# Substitutions in a minibinder against the probable carboxylesterase clz11

The binder covers a broad, mostly hydrophobic surface on the probable carboxylesterase clz11 from Cochliobolus lunatus. Beta strands bearing valine, leucine, isoleucine and tryptophan form the floor of this site, and charged residues line its rim. All structures and outcomes here are computed, with a model's assessment of the interface deciding each comparison in place of an assay.

Target sequence: MAGDLWLVGDCTNHGGLSDAIIVSPDYRLLPEATGADIFDDVEAFWNWLHTSLPSLAQSYSWQAQPDLTRILCVGQSGGGSMAVHSALLHPEYSIKVIVSLYAPLYHNVPNLTVPRPRRILGTMPPPPRKAEGLIRSYIKQSKGSVRTGGNPFDMWELLLCLLQQGRLISLMNIKPDSRLDTPFLLRQVGKLPPLWLIHGEDDSVVGPSTICVHRVIF

Starting binder, 75 residues: MRFRVYDLDGGEGILDVEWSGRTMRYRDEKRGIVMIVTEDPETGELEVEVDTPEEDLKDLYPLAAAMMYLILRRL

Predicted structure:
């Protein structure tokens, strides 16, 4: 299950190689949750980080104390989107460096919206008709449930079907929630911290056209 | 291997990533950054070397390089 987000706080000040505190939020998953639900979870995690983590570090006498003014934010896939959007929406988080790998930042692109049978992540998904049936059955079966974690191999086939059928973006329900609208946010914000947006030339998930869309914005 | 990278000042750069065995080298020529991550085959420990003119970020780049190594190795 791609989409991990890591917040890496620099704790070094004395005597050695870098000490770091690494935290990773557990957030709700598609298709049970929406994009708004997911970003609500991410924002709640940031709030916990700022209001509670320093007190915990002091209370338990951690050898490494967090420096929340020097945060490296790393994310892959959906987590990469969350990293970028956290920085776009919240300059007060003091994110100093962002690494975003294969993040779907521009959502109105063919690879994310148009059903297309293709090899994805080294695997050939089920044929389109079967893939649509699997998606529909899962959504009906899981309606009203909440999922935050799980064995990624149990959900692997569903992920491939969602990507093949271009259903990931529609399930995120981006349009009602401007916090997930990357082009909108970029028009609002002046600058982001230093950023590596890393995409392969043959990225099977987002594709080369997604790279071109990112370039136009920057 | 070559990756495209973008910054928010409107620039586009290239992150050259060369890996062989348990060594991954990153080069961002535009920003003058070179990073090398080597994994010890016996212990699994990562050794990171960073050369950057960006003194304010020098402490964060080794962590970024290590995280990228761990993520990219799975590809």
């Amino acid at each position: 299950m791609a989409g991990d987000l890591w917040l890496v706080g620099d704790c070094t000040n004395h005597g050695g190689l870098s000490d770091a505190i690494i935290v990773s939020p557990d957030y709700r998953l598609l298709p049970e949750a929406t994009g708004a639900d997911i970003f609500d979870d991410v924002e709640a995690f940031w709030n916990w980080l700022h209001t509670s983590l320093p007190s915990l570090a002091q209370s338990y006498s951690w050898q490494a104390q967090p420096d929340l003014t020097r945060i490296l934010c790393v994310g892959q896939s959906g987590g990469g989107s969350m990293a970028v959007h956290s920085a776009l929406l919240h300059p007060e988080y003091s994110i100093k460096v962002i690494v975003s790998l294969y993040a779907p930042l521009y959502h109105n692109v063919p690879n994310l919206t148009v059903p297309r049978p293709r090899r994805i992540l080294g695997t050939m998904p089920p044929p389109p008709r079967k893939a649509e049936g699997l998606i529909r059955s899962y959504i009906k079966q899981s309606k009203g449930s909440v999922r935050t974690g799980g064995n990624p191999f149990d959900m692997w086939e569903l992920l491939l079907c969602l990507l093949q059928q271009g259903r990931l973006i529609s399930l995120m329900n981006i349009k009602p929630d401007s916090r997930l609208d990357t082009p909108f946010l970029l028009r609002q914000v002046g600058k982001l911290p230093p950023l590596w947006l890393i995409h392969g030339e043959d990225d099977s998930v987002v594709g080369p056209s997604t790279i071109c869309v990112h370039r136009v914005i920057f | 291997m070559r990756f495209r990278v973008y910054d928010l000042d409107g620039g586009e750069g290239i992150l050259d990533v060369e890996w062989s065995g348990r060594t991954m080298r990153y080069r961002d020529e535009k920003r003058g950054i070179v990073m090398i991550v080597t994994e010890d085959p016996e212990t699994g420990e990562l050794e990171v070397e960073v050369d950057t003119p960006e003194e304010d970020l020098k402490d964060l780049y080794p962590l970024a390089a290590a995280m990228m190594y761990l993520i990219l190795r799975r590809l």

The binder's first strand runs beside target Leu195 through Gly200. Its helix lies across target Trp6, Leu72, Val97, Val99 and Leu101, while its Asp56 and Asp59 form salt bridges with target Arg70.

Each mutant is built on the best design so far, the incumbent, and compared with it. Target residues are labelled as such, and all others belong to the binder.

## Leu8 to Ser

For the Leu8 to Ser mutant, we'd expect binding on par with the starting design's. In the loop after the first strand, leucine rests against target Leu192, Leu195 and Phe218, whereas serine reaches only the first of these. Asp56 loses its salt bridge, but Gly10 gains a backbone hydrogen bond with target Ile217, which may compensate. The starting design remains the incumbent.

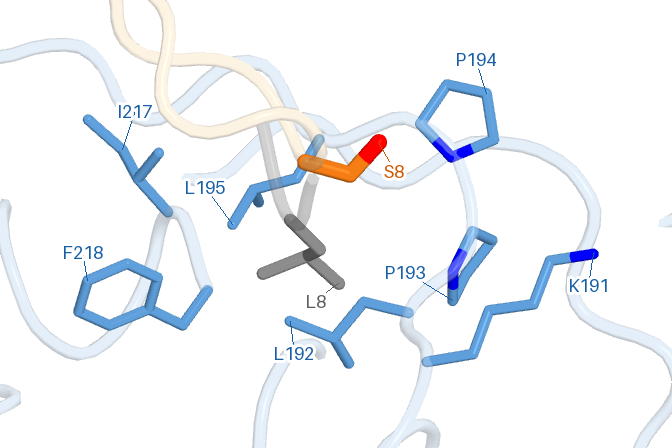
Leu8 to Ser, with the old side chain gray, the new one orange, and target residues including Leu192, Leu195 and Phe218 blue. Dashes in these pictures mark polar contacts in a single prediction; the discussion ignores those that don't recur across predictions.

## Gly13 to Ser

With Gly13 to Ser, predicted affinity probably declines. Neither residue makes a steady target contact from this second-strand position. Elsewhere, Asp28 loses its hydrogen bond to target Trp196 and Asp56 its salt bridge to target Arg70, so any cost appears indirect. Glycine stays.

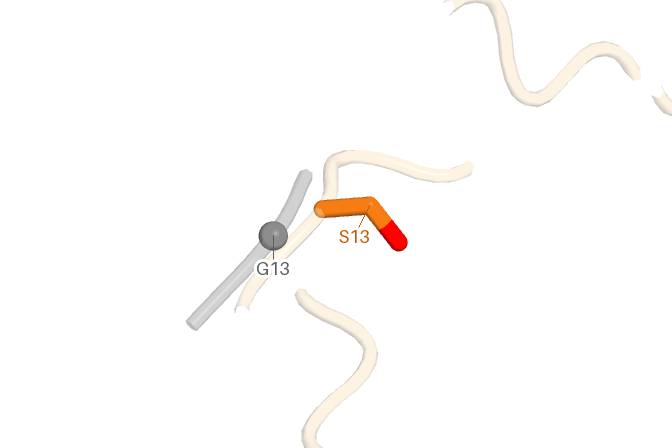
Gly13 to Ser, with no target residue near enough to draw.

## Ala66 to Gln

The Ala66 to Gln substitution slightly increases the binder's predicted affinity. Alanine has no steady partner at this helix position, but glutamine lies against target Leu17 and hydrogen bonds to the backbone of target Gly15 and Leu17. Its longer, amide-tipped side chain plausibly helps by reaching polar groups that a methyl cannot. This mutant becomes the incumbent.

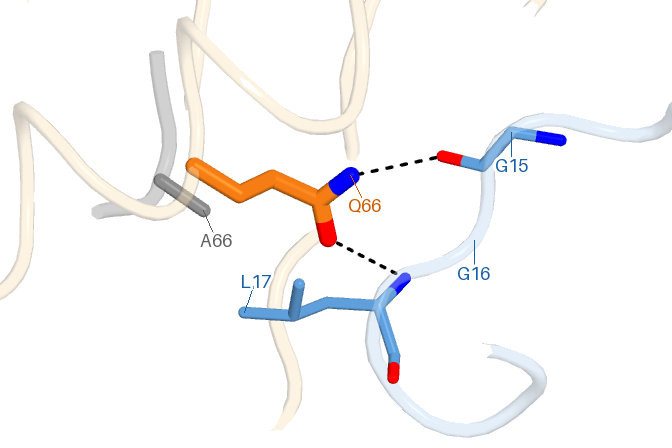
Ala66 to Gln beside target Gly15, Gly16 and Leu17.

## Leu8 to Ser, with Gln66 present

After Leu8 to Ser on this new background, modelled binding remains comparable. Serine keeps target Leu192 but gives up target Leu186 and Leu195, while Arg4 gains a salt bridge with target Glu201. Leucine's wider hydrophobic reach again looks dispensable. The incumbent is unchanged.

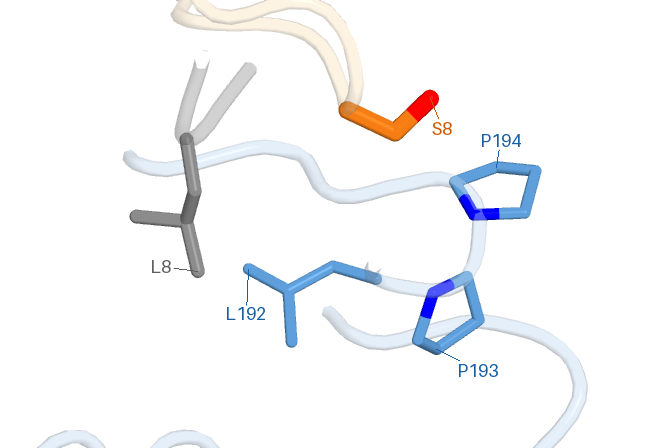
Leu8 to Ser near target Leu192, Pro193 and Pro194, with the old binder laid onto the new pose.

## Leu8 to Val and Glu54 to Asp

For Leu8 to Val with Glu54 to Asp, we'd expect stronger binding than the incumbent's. Valine retains only target Leu192 among leucine's partners, and neither acid at loop position 54 holds a target contact. Elsewhere, Arg4 pairs with target Glu201, Leu15 meets target Ile198, and Ile71 meets target Gln76. The binder may sit more favorably as a whole, but neither substitution can be credited alone. Both are carried forward.

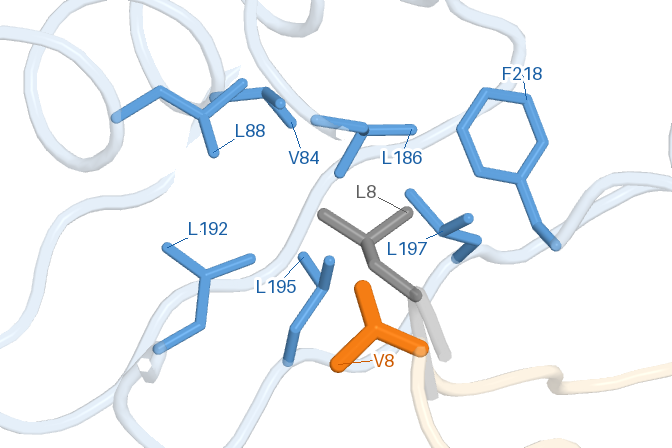
Leu8 to Val among target residues including Leu186, Leu192 and Leu195.

## Arg2 to His

With Arg2 to His, computed affinity holds steady. Early in the first strand, arginine only grazes target Gly200 and Glu201, and histidine grazes the latter. So marginal a contact probably makes little use of arginine's charge. The incumbent keeps Arg2.

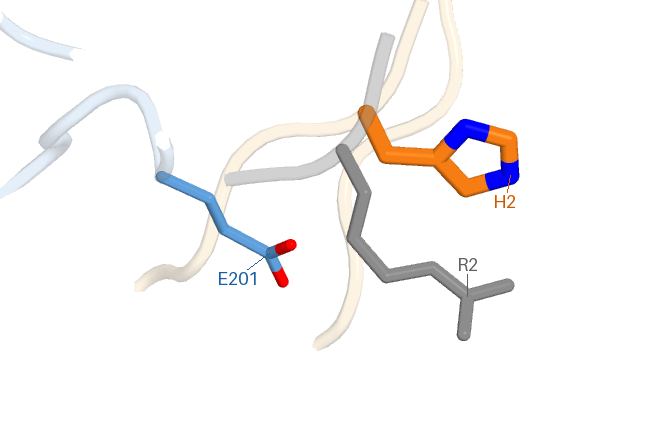
Arg2 to His near target Glu201.

## Val8 to Asp and Ile33 to Leu

Together, Val8 to Asp and Ile33 to Leu probably decrease predicted affinity. Aspartate trades target Leu192 for target Pro194 and hydrogen bonds to the backbone of target Leu195. On the fourth strand, Leu33 reaches target Trp196, where the incumbent's isoleucine has no steady contact. Stripping water from a carboxylate beside a hydrophobic patch could outweigh these gains, although the leucine may also contribute. Neither is kept.

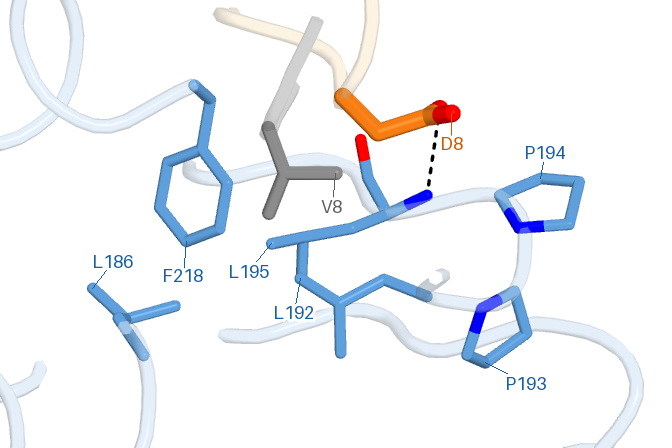
Val8 to Asp near target Leu192, Pro194 and Leu195.

## Val8 to Ser and Gln66 to Glu

After Val8 to Ser and Gln66 to Glu, predicted binding stays comparable. Serine keeps target Leu192 and adds hydrogen bonds to the backbone of target Pro193 and Leu195. Glutamate hydrogen bonds to the backbone of target Leu17, a residue that Gln66 only brushes in this incumbent. Loss of the salt bridge between Arg4 and target Glu201 may offset these additions. The incumbent stands.

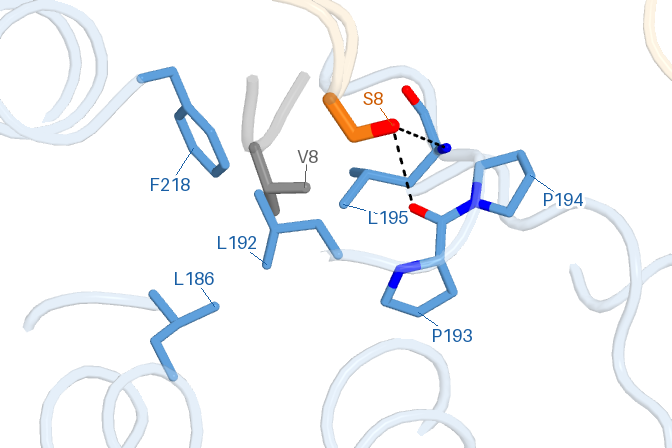
Val8 to Ser near target Leu192, Pro193 and Leu195.

## Gly11 to Glu

For the Gly11 to Glu mutant, we'd expect binding to match the incumbent's. Glycine in the second strand has no steady target contact, and glutamate only skims target Arg215. The opposite charges form no salt bridge, which may explain the lack of effect. The substitution is not adopted here.

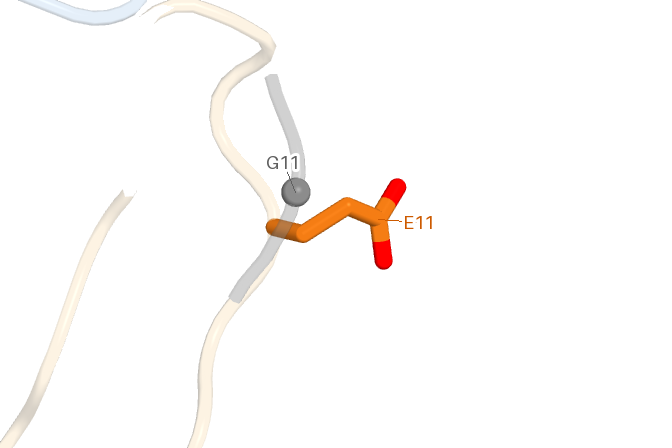
Gly11 to Glu, with no target residue close enough to show.

## Tyr26 to Phe and Asp59 to Glu

With Tyr26 to Phe and Asp59 to Glu, predicted affinity declines. Position 26, on the third strand, loses its hydroxyl and its faint contact with target Trp196. At the start of the helix, Glu59 behaves like aspartate, pairing with target Arg70 while sitting near the like charge of target Asp10. Arg4 loses its backbone hydrogen bond with target His199, suggesting looser strand pairing, though either substitution could be responsible. Both are dropped.

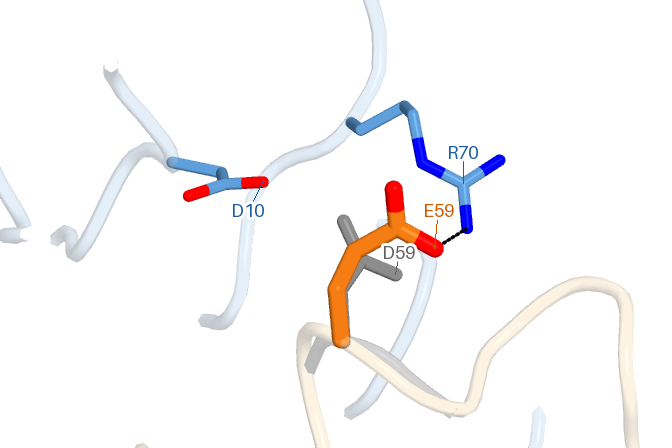
Asp59 to Glu beside target Asp10 and Arg70.

## Tyr6 to Leu

The Tyr6 to Leu substitution leaves modelled affinity about the same. Side-chain contact moves from target Arg215 to target Ile211 and His214, while the backbone hydrogen bond with target Leu197 persists. This first-strand position seems to depend more on its backbone than on an aromatic ring. Tyr6 stays.

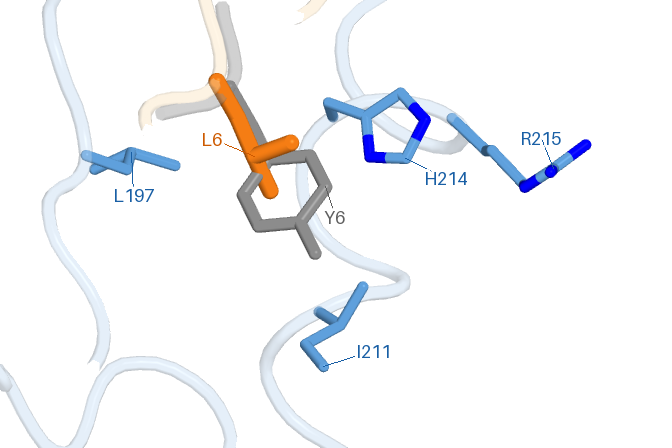
Tyr6 to Leu with target Leu197, Ile211, His214 and Arg215.

## Tyr26 to Leu and Met68 to Ile

After Tyr26 to Leu and Met68 to Ile, predicted binding deteriorates. Leucine lacks tyrosine's light touch on target Trp196. In the helix, isoleucine meets the same partners as methionine: target Val99, Trp196 and Ile198. Arg4 again loses its backbone bond with target His199, an effect shared by both Tyr26 mutants, which hints that tyrosine helps position the first strand. The pair is not carried forward.

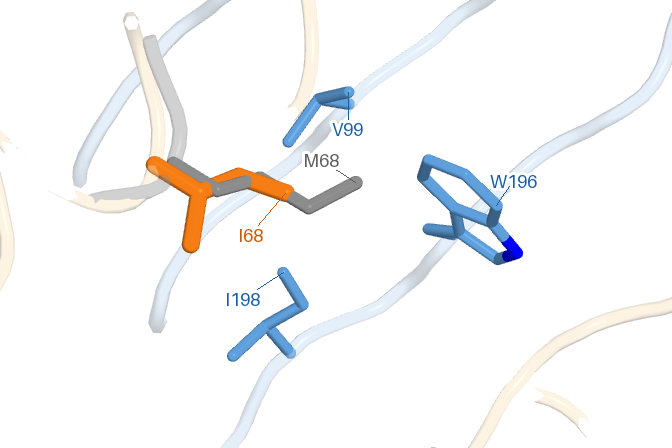
Met68 to Ile against target Val99, Trp196 and Ile198.

## Asp16 to Glu

For Asp16 to Glu, we'd expect binding on par with the incumbent's. Neither acid steadily engages the target from this second-strand position, so lengthening the side chain at the same charge plausibly matters little. Asp16 is retained.

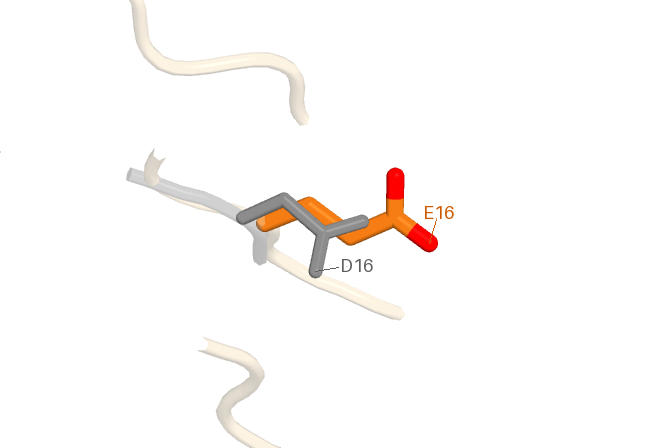
Asp16 to Glu, with no target residue within drawing range.

## Asp7 to Trp and Met68 to Leu

With Asp7 to Trp and Met68 to Leu, computed affinity declines. On the first strand, aspartate only brushes target Leu195 and Phe218, whereas tryptophan lies against target Pro194 and Trp196. Leu68 keeps target Trp196 and Ile198 but exchanges target Val99 for target Leu101. Meanwhile, Tyr61 loses target Trp196 and Met67 loses target Val74. Either the bulky indole or leucine's shape may unsettle the helix, and neither is kept.

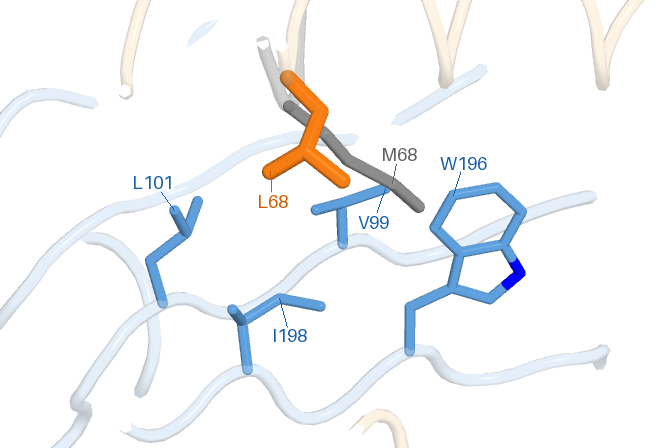
Met68 to Leu among target Val99, Leu101, Trp196 and Ile198.

## Met68 to Ile

On its own, Met68 to Ile increases the binder's predicted affinity. Its partners remain target Val99, Trp196 and Ile198, while Leu63 gains target Gly15 and Gly16, and Met67 gains target Leu17. Isoleucine is less flexible than methionine and branches nearer the backbone than leucine, so it may fit this patch more snugly. The result also implicates Tyr26 to Leu in the earlier pair's decline. This mutant becomes the incumbent.

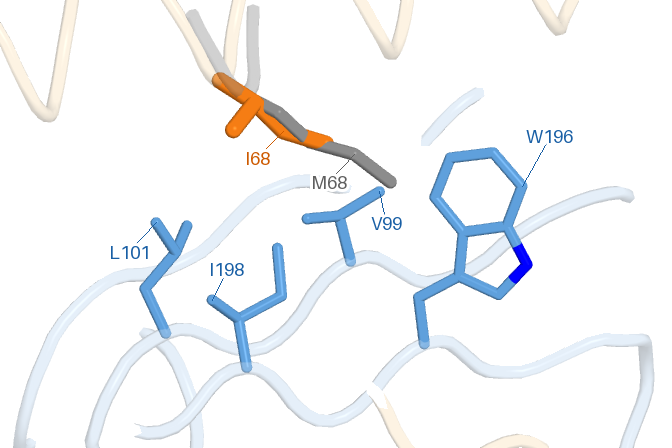
Met68 to Ile among target Val99, Leu101, Trp196 and Ile198.

## Gly11 to Glu and Gly21 to Glu

After Gly11 to Glu and Gly21 to Glu, predicted binding improves. Neither strand position 11 nor loop position 21 has a steady target contact before or after, and nothing is gained elsewhere, so the contacts do not explain the result. Replacing glycines might stiffen the binder, or the added charge might help. Glu11 alone is neutral on an earlier incumbent, but Glu21 is never isolated. Both are carried forward.

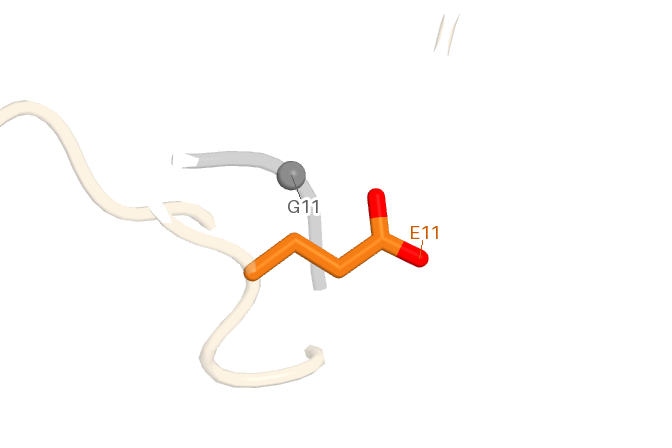
Gly11 to Glu, with no target residue near enough to appear.

## Leu57 to Lys and Leu60 to Phe

For Leu57 to Lys with Leu60 to Phe, we'd expect weaker binding than the incumbent's. In the loop before the helix, lysine keeps leucine's partners, target Val97 and Pro194, but brings charge to a nonpolar spot. In the helix, Phe60 keeps target Lys96 and Val97 and spreads onto target Arg70 and Leu72. Asp56 loses both its hydrogen bond and its salt bridge to target Arg70, and Tyr61 loses target Val97. Crowding by the ring or the new positive charge could be the cause. Both are dropped.

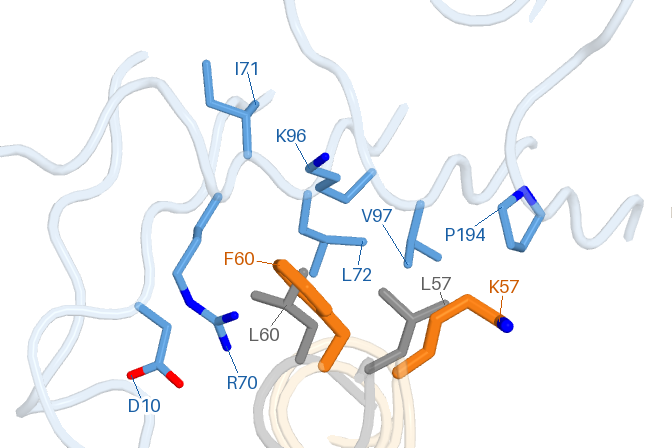
Leu57 to Lys and Leu60 to Phe near target Arg70, Leu72, Lys96, Val97 and Pro194.

## The resulting design

The best design combines Leu8 to Val, Gly11 to Glu, Gly21 to Glu, Glu54 to Asp, Ala66 to Gln and Met68 to Ile. Its predicted binding is far better than the starting design's, and its interface is modelled with confidence.

Final sequence: MRFRVYDVDGEEGILDVEWSERTMRYRDEKRGIVMIVTEDPETGELEVEVDTPDEDLKDLYPLAAQMIYLILRRL

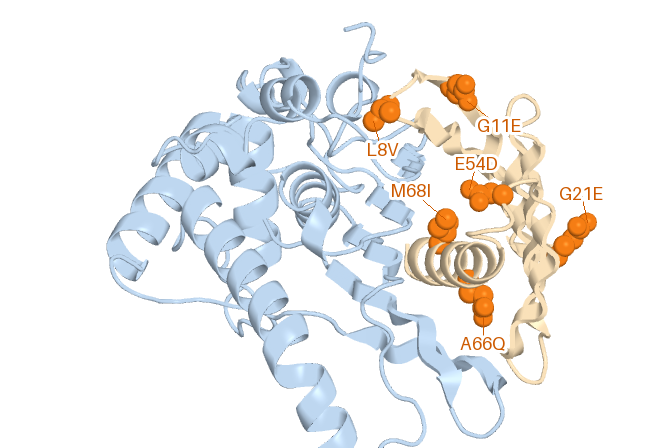
The whole final complex, with the target pale blue, the binder pale orange, and side chains that differ from the start as orange spheres.

## What this target wants from a binder

The predictions favor a hydrophobic helix face laid across the target's strands. Leu60, Tyr61, Leu63, Ala64, Met67, Ile68, Ile71 and Leu72 supply that face. The clearest preference is for isoleucine at position 68, against target Val99, Trp196 and Ile198. Glutamine at 66 gives a slight predicted benefit, though its contacts do not persist in the final model.

They also favor a paired first strand, with the backbones of Arg4 and Tyr6 bonded to target His199 and Leu197, and nonpolar Phe3 and Val5 covering target Ile198 and Trp196. At the rim, acidic Asp56 and Asp59 hold target Arg70. Positions 2, 6 and 16 tolerate the substitutions tried, and position 8 accepts small uncharged residues.

The predictions argue against replacing Tyr26, against Lys57 with Phe60, and against Trp7 with Leu68. Less certainly, they disfavor Ser13, and Asp8 with Leu33. Most of these cautions rest on paired substitutions, but together they suggest that extra local contacts are a poor trade for disturbing the strand pairing, the seating of the helix or the grip on target Arg70.